Scientist: The target is the flagellar assembly protein FliW from Geodermatophilus: MATLPLLTMTEALPGFPDHRDYVLVTADGDGRLFWLQSMAPEGPRFIAVDPGTYFPDYAPVLPAAVCLDLELVDPAEARLYCLVTVPAEGPAAATANLRAPLVVNPANWRSAQVVLLDGSHPIRRPLRR

The starting minibinder is: SEEEILEKVSEELEEVMSEYKEDEDATFSDHYERAKRILKKFIKKYPELKRKIIGEFLAFAEEQKSEEDFELFLDLGREFLQ

This is the structural model for those sequences.
């Protein structure tokens, strides 16, 4: 089972400038779905997925500036998570943002949401087939 | 080494979490102060590892029996983040 680390955002998530410390908690027992929970009192909770589980061909190229900012020595060691939106239609219509993954350095837990340069990665990829 | 220290943190916390899990009637509030004393001990001795020590504790949060207990896990982690 993956360790549930205390993550530090090197840049705040959009809309949440005061929230830098997060915990990533498995939401479904299988390690496929996670809550990204701010450690601030009454802080936000986001839904995230491991994109490798849902989209096995997902292998984005991380910008060198991001790797430097996160102190990632080997970009292949990054852990990636994609934030999920559940629309009013309900969880069957949930989508993942593959254009802007959360990138985590497991050596120091520095993290950032990164907008990828490659525009072929969809912003609203359905989780269901 | 850092790995040995974090393993020792996990081992001591597992004793608390074992008792919490085995007693179906227990809430995490019954174990909060014991977990807090363990965290405080290791963080005082290894302040450079504070965030990783808190992370070892928060890894147990998925074992919560209720939303109320989950919030207590978060609250205890928050005490050390200031």

Colleague: All structures and outcomes here are computed predictions, so real binding may differ.

Scientist: The first round is A59T/E67I/L81K in the binder. A59 touches target L4, E67 forms a salt bridge with target R45, and L81 rests against target L6 and M39. What happens?

Colleague: Predicted binding is weaker, and no reliable pose emerges. Removing a charge pair and putting lysine against nonpolar side chains may both contribute. The starting design remains the current lead.

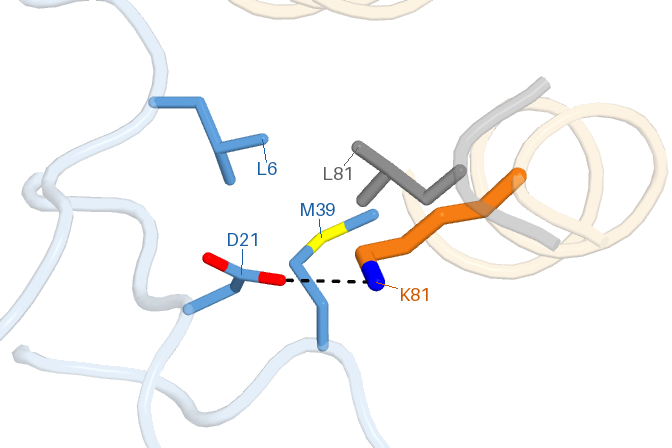
Binder L81K near target L6, D21 and M39, with the old side chain gray, the new one orange and target residues blue. In every panel, a dashed line is a polar contact in that particular model; some don't hold up in repeat predictions, and the text doesn't count them.

Scientist: What about A59L/F70M/R78Q? A59 meets target L4, and F70 meets target W35 and R45. R78 lies against target M39 and hydrogen-bonds to the backbone of M39 and A40.

Colleague: It is predicted to bind far more weakly, so the lead stands. Its placement is uncertain, but glutamine may lack the reach for arginine's backbone bonds.

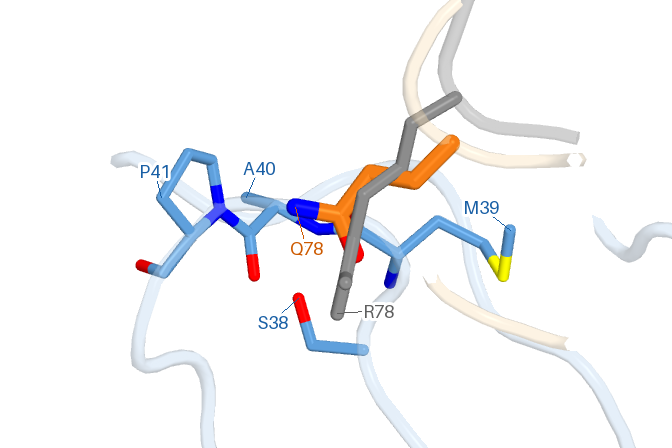
Binder R78Q beside target S38, M39, A40 and P41.

Scientist: And R51H/A61Y/R78M? R51 touches target L6, hydrogen-bonds to T8 and pairs with D21. A61 has no steady contact, while R78 holds the target's M39 loop.

Colleague: These are expected to hurt greatly and are dropped. There is no dependable pose, though losing the polar contacts of both arginines is a plausible cause.

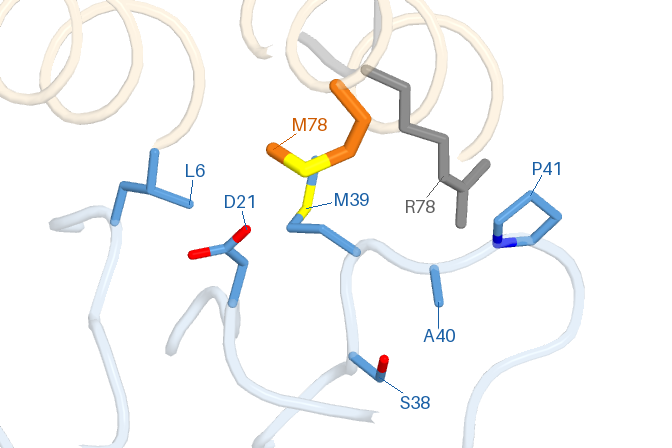
Binder R78M, overlaid on the earlier pose, near target S38 through P41.

Scientist: Next is K52L/I54F/E62K. K52 has no steady partner, I54 touches target L6, and E62 contacts target M1 and hydrogen-bonds to T26.

Colleague: Predicted binding is much weaker, leaving the lead unchanged. The binder cannot be placed with confidence. Phenylalanine might crowd target L6, and lysine's side chain cannot accept a hydrogen bond as glutamate's can.

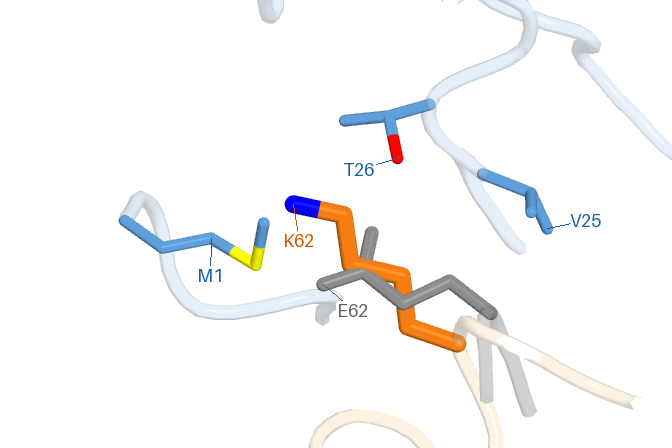
Binder E62K, overlaid on the earlier pose, with target M1, V25 and T26.

Scientist: How does G55S/E56I/A59Y fare? G55 grazes target L4 and L6, E56 grazes target T3, and A59 sits against target L4.

Colleague: It is predicted to bind far more tightly and becomes the current lead. S55 hydrogen-bonds to the backbone of target L4 through both its own backbone and its side chain. I56 meets target M1, and Y59 covers target A2 and T3. Binder L6 and S10 also reach M1, and binder L58 reaches L4, although R78 loses its bond to target A40 and L81 leaves target L6. Together, the substitutions seem to pin down the target's N-terminal segment.

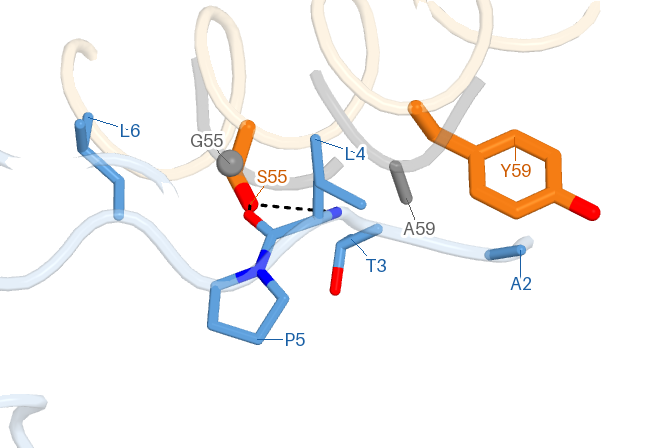
Binder A59Y and G55S along target A2 through L6.

Scientist: Then comes L6E/E62D/L81W. Binder L6 touches target M1. E62 now meets target L4 and V25 and hydrogen-bonds to T26, while L81 contacts target D21 and M39.

Colleague: This is predicted to destabilize the complex greatly, so it is not kept. D62 retains the T26 bonds and W81 adds target L6, but E6 lets go of M1. Binder R51 and I54 lose target L6, and R51 also loses T8. Perhaps the new charge suits methionine poorly, while tryptophan displaces its neighbours.

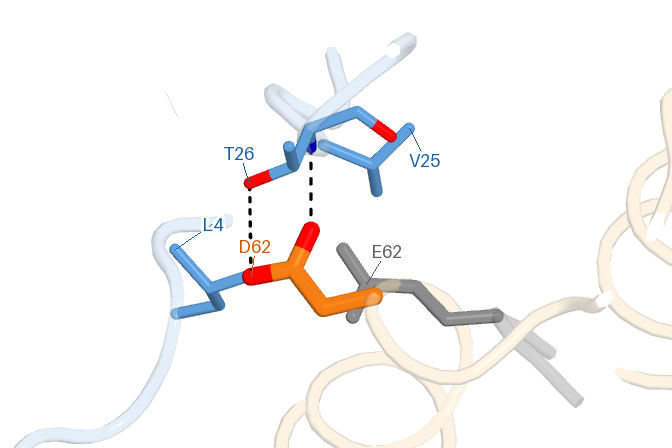
Binder E62D beside target L4, V25 and T26.

Scientist: What of S55A/Y59I/E62R? S55 bonds to target L4, Y59 covers target A2 and T3, and E62 contacts target L4, V25 and T26.

Colleague: Far weaker binding is predicted, and the lead holds. No trustworthy pose shows why, but alanine lacks serine's hydroxyl and isoleucine lacks tyrosine's broad ring, which could release the target's N-terminus.

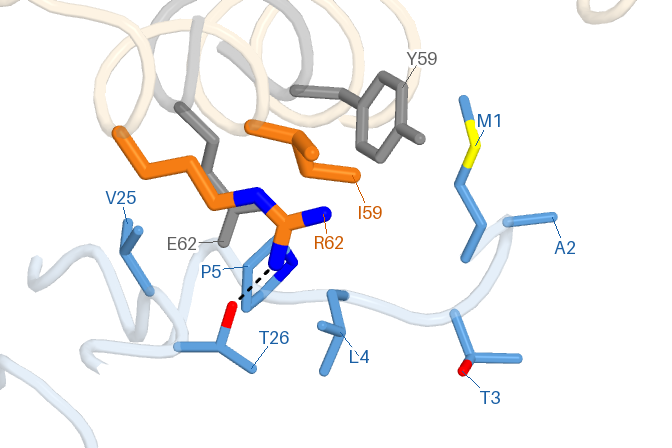
Binder E62R and Y59I with target M1 through P5, V25 and T26.

Scientist: And S10G/F57Y/S66E? Only S10 has a steady contact, with target M1.

Colleague: Predicted binding is about the same, so the lead is retained. G10 only brushes M1, and Y57 and E66 find no steady partner. Gains and losses elsewhere may cancel out.

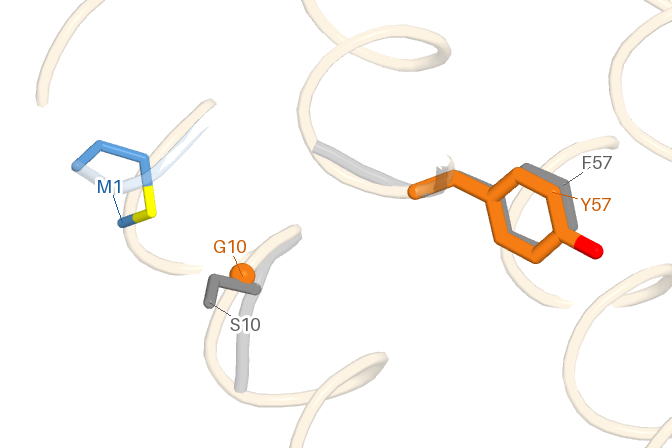
Binder S10G and F57Y, with target M1.

Scientist: What does S29E/E62H/K65G do? S29 and K65 have no steady contacts. E62 lies against target L4 and V25 and bonds to both the backbone and side chain of T26.

Colleague: Predicted binding is stronger, making this the current lead. H62 rests against L4, V25 and T26 and keeps the backbone bond, while E29 and G65 stay out of steady contact. Binder S55, L58 and Y59 add contacts with target T3, V23 and L4, respectively, though E67 loses its salt bridge to target R45. Histidine may suit this partly nonpolar strand by combining a ring with hydrogen bonding, but its effect is not isolated.

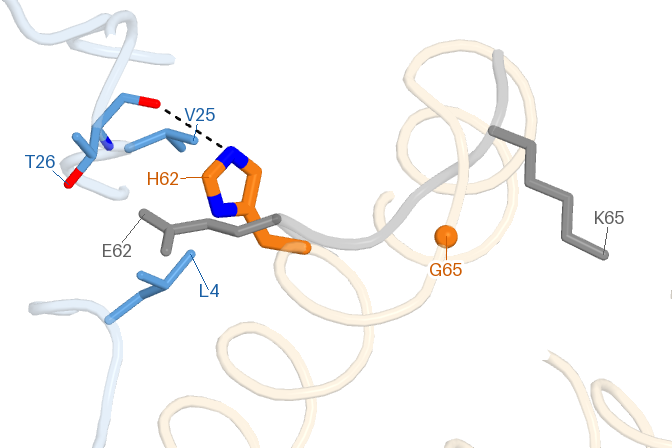
Binder E62H and K65G, with target L4, V25 and T26.

Scientist: How about E19D/E22A/E24P, where none of the old residues steadily touches the target?

Colleague: Predicted binding is essentially unchanged, and they are not carried forward. The new residues also sit outside the interface, which probably explains it.

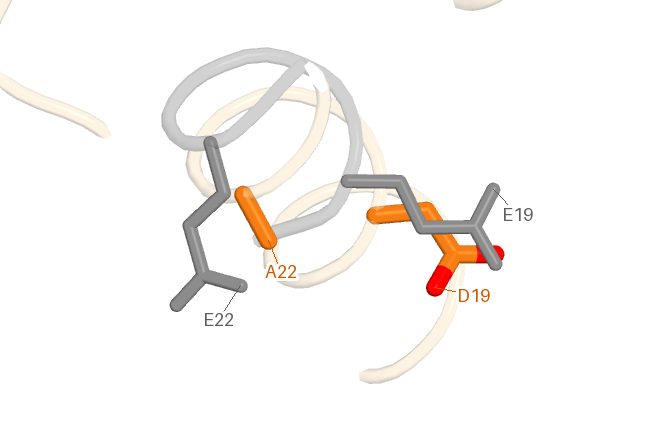
Binder E19D and E22A, with no target residue close enough to draw.

Scientist: Next is I54W/L58Y/L74N. I54 grazes target L6, L58 nestles among target L4, V23 and M39, and L74 meets target Q37 and M39.

Colleague: The variant is predicted to bind much more weakly and is set aside. Its pose is unresolved. The larger rings may not fit, and asparagine offers M39 less nonpolar surface.

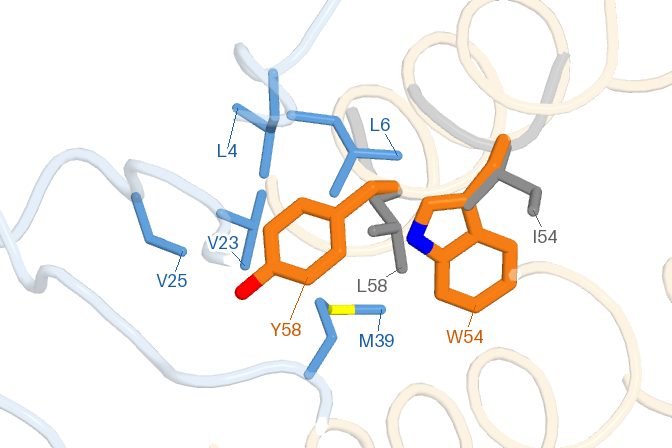
Binder L58Y and I54W, overlaid on the earlier pose, near target L4, L6, V23, V25 and M39.

Scientist: And R51M/S55W/F70Y? R51 touches target L6 and makes polar contacts with L7, T8 and D21. S55 touches target T3 and bonds to L4, and F70 now meets target L4 and V25.

Colleague: They are expected to hurt badly, so the lead stays. No clear pose is found. Methionine cannot replace arginine's polar contacts, and tryptophan probably blocks the close approach of the two backbones.

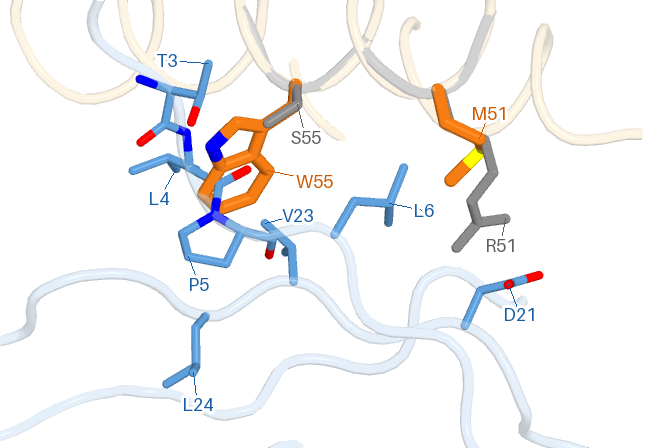
Binder S55W and R51M, overlaid on the earlier pose, near target T3 through L6 and D21.

Scientist: What happens with E7L/S55A/Y59N? E7 skims target M1, S55 holds target T3 and L4, and Y59 spans target A2 through L4.

Colleague: Predicted binding is far weaker, and none is kept. Binder L7 has no steady contact. A55 touches target P5 without the L4 bonds, while N59 meets target V25 and bonds to the backbone of L24 and T26. Binder L6 and I56 lose target M1. The new bonds apparently cannot make up for a loosened N-terminal segment.

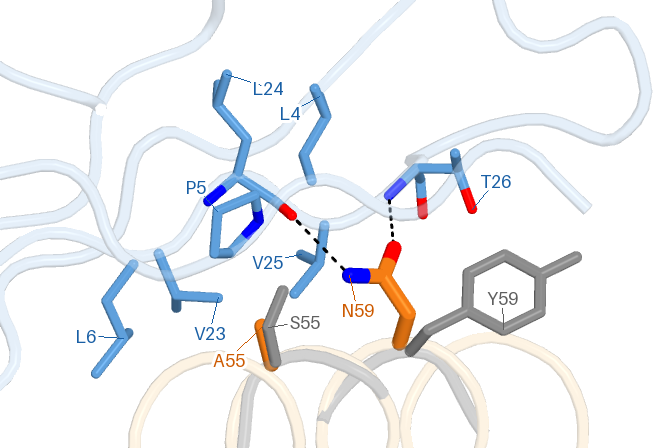
Binder Y59N and S55A, with the old binder overlaid on the new pose, near target L4 through L6 and V23 through T26.

Scientist: Consider R51Y/L58M/R78Y. R51 engages target L6, L7, T8 and D21, and L58 touches target L4, V23 and M39. R78 bonds to the target backbone at S38, M39 and A40.

Colleague: A large destabilization is predicted, so the lead is unchanged. Y51 keeps only target L6, and Y78 lies against target M39, A40 and P41 without hydrogen bonds. M58 loses V23, and binder E71 loses its salt bridge to target R45. This suggests that packing alone cannot replace the arginines' polar contacts.

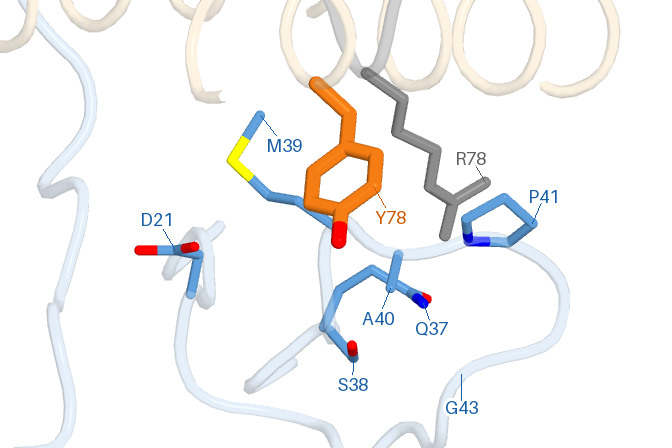
Binder R78Y beside target Q37 through P41.

Scientist: What about L6E/R51I/I54Y? Binder L6 touches target M1, R51 has those same partners, and I54 lightly contacts target L6.

Colleague: It is predicted to bind far more weakly and is discarded. With no reliable pose the cause is uncertain, but isoleucine cannot pair with target D21.

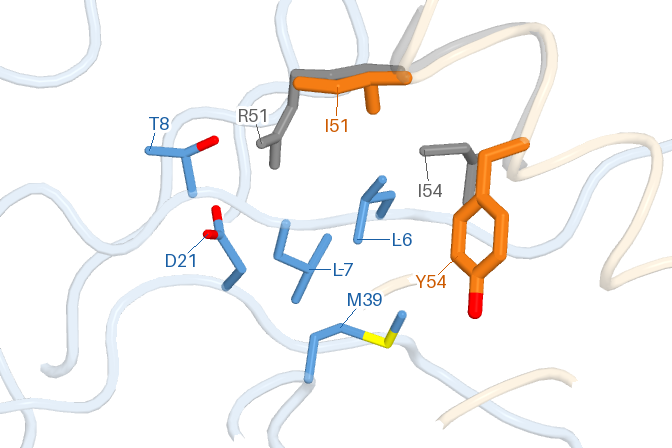
Binder R51I and I54Y, overlaid on the earlier pose, near target L6, L7, T8, D21 and M39.

Scientist: And V9A/E22A/D69A? None of these positions has a steady target contact.

Colleague: They are expected to help, and this becomes the current lead. The alanines make no steady contacts either. Binder E67 regains its salt bridge to target R45, while S55 loses target T3. The contacts do not clearly explain the gain, which may be indirect.

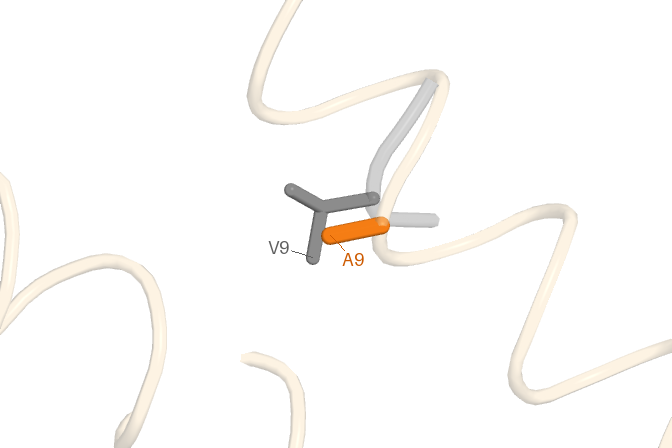
Binder V9A, with no target residue near enough to show.

Scientist: How does L6I/I54L/F70E do? Binder L6 meets target M1, I54 meets target L6, and F70 meets target V25.

Colleague: Predicted binding is much weaker, so the lead stands. The binder's placement is uncertain. A charge beside V25 may be costly, and the other two substitutions could disturb packing through shape alone.

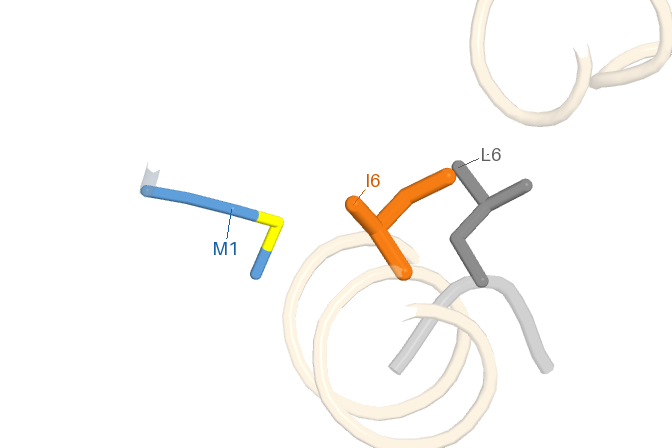
Binder L6I beside target M1.

Scientist: Which design is best overall?

Colleague: The one carrying G55S/E56I/A59Y, S29E/E62H/K65G and V9A/E22A/D69A. Its interface is modelled confidently, and its predicted binding is far stronger than the starting design's: SEEEILEKASEELEEVMSEYKADEDATFEDHYERAKRILKKFIKKYPELKRKIISIFLYFAHEQGSEEAFELFLDLGREFLQ

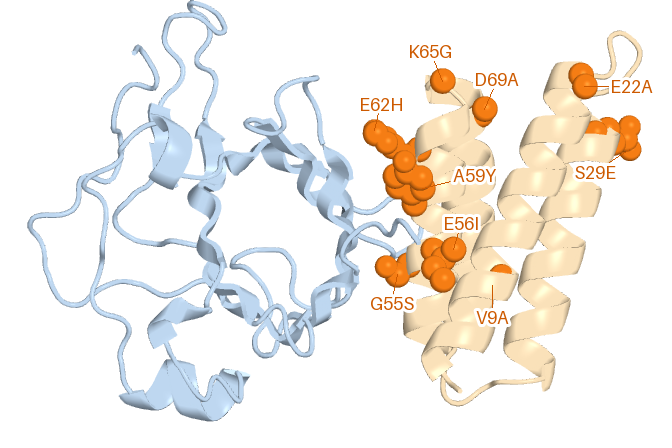
The whole final complex, with the target pale blue, the binder pale orange and side chains that differ from the start as orange spheres.

Scientist: So what does this target want from a binder?

Colleague: The predictions favor holding its N-terminal segment. That means a small hydrogen-bonding serine at binder position 55 against the backbone of target L4, tyrosine at 59 over target A2 through L4, and nonpolar binder L6 and I56 around target M1.

They also favor nonpolar packing by binder I54, L58, F70, L74 and L81 across target L4, L6, V23, V25 and M39. Around that patch, binder R51 reaches target T8 and D21, R78 bonds to the target backbone from S38 to A40, H62 bonds to the backbone of target T26, and E67 and E71 pair with target R45.

Because substitutions came in groups, each preference is an inference. Still, the predictions argue against replacing either arginine, putting bulky rings at binder positions 54, 55 or 58, placing lysine or arginine at 62, or introducing charge at 6, 70 or 81.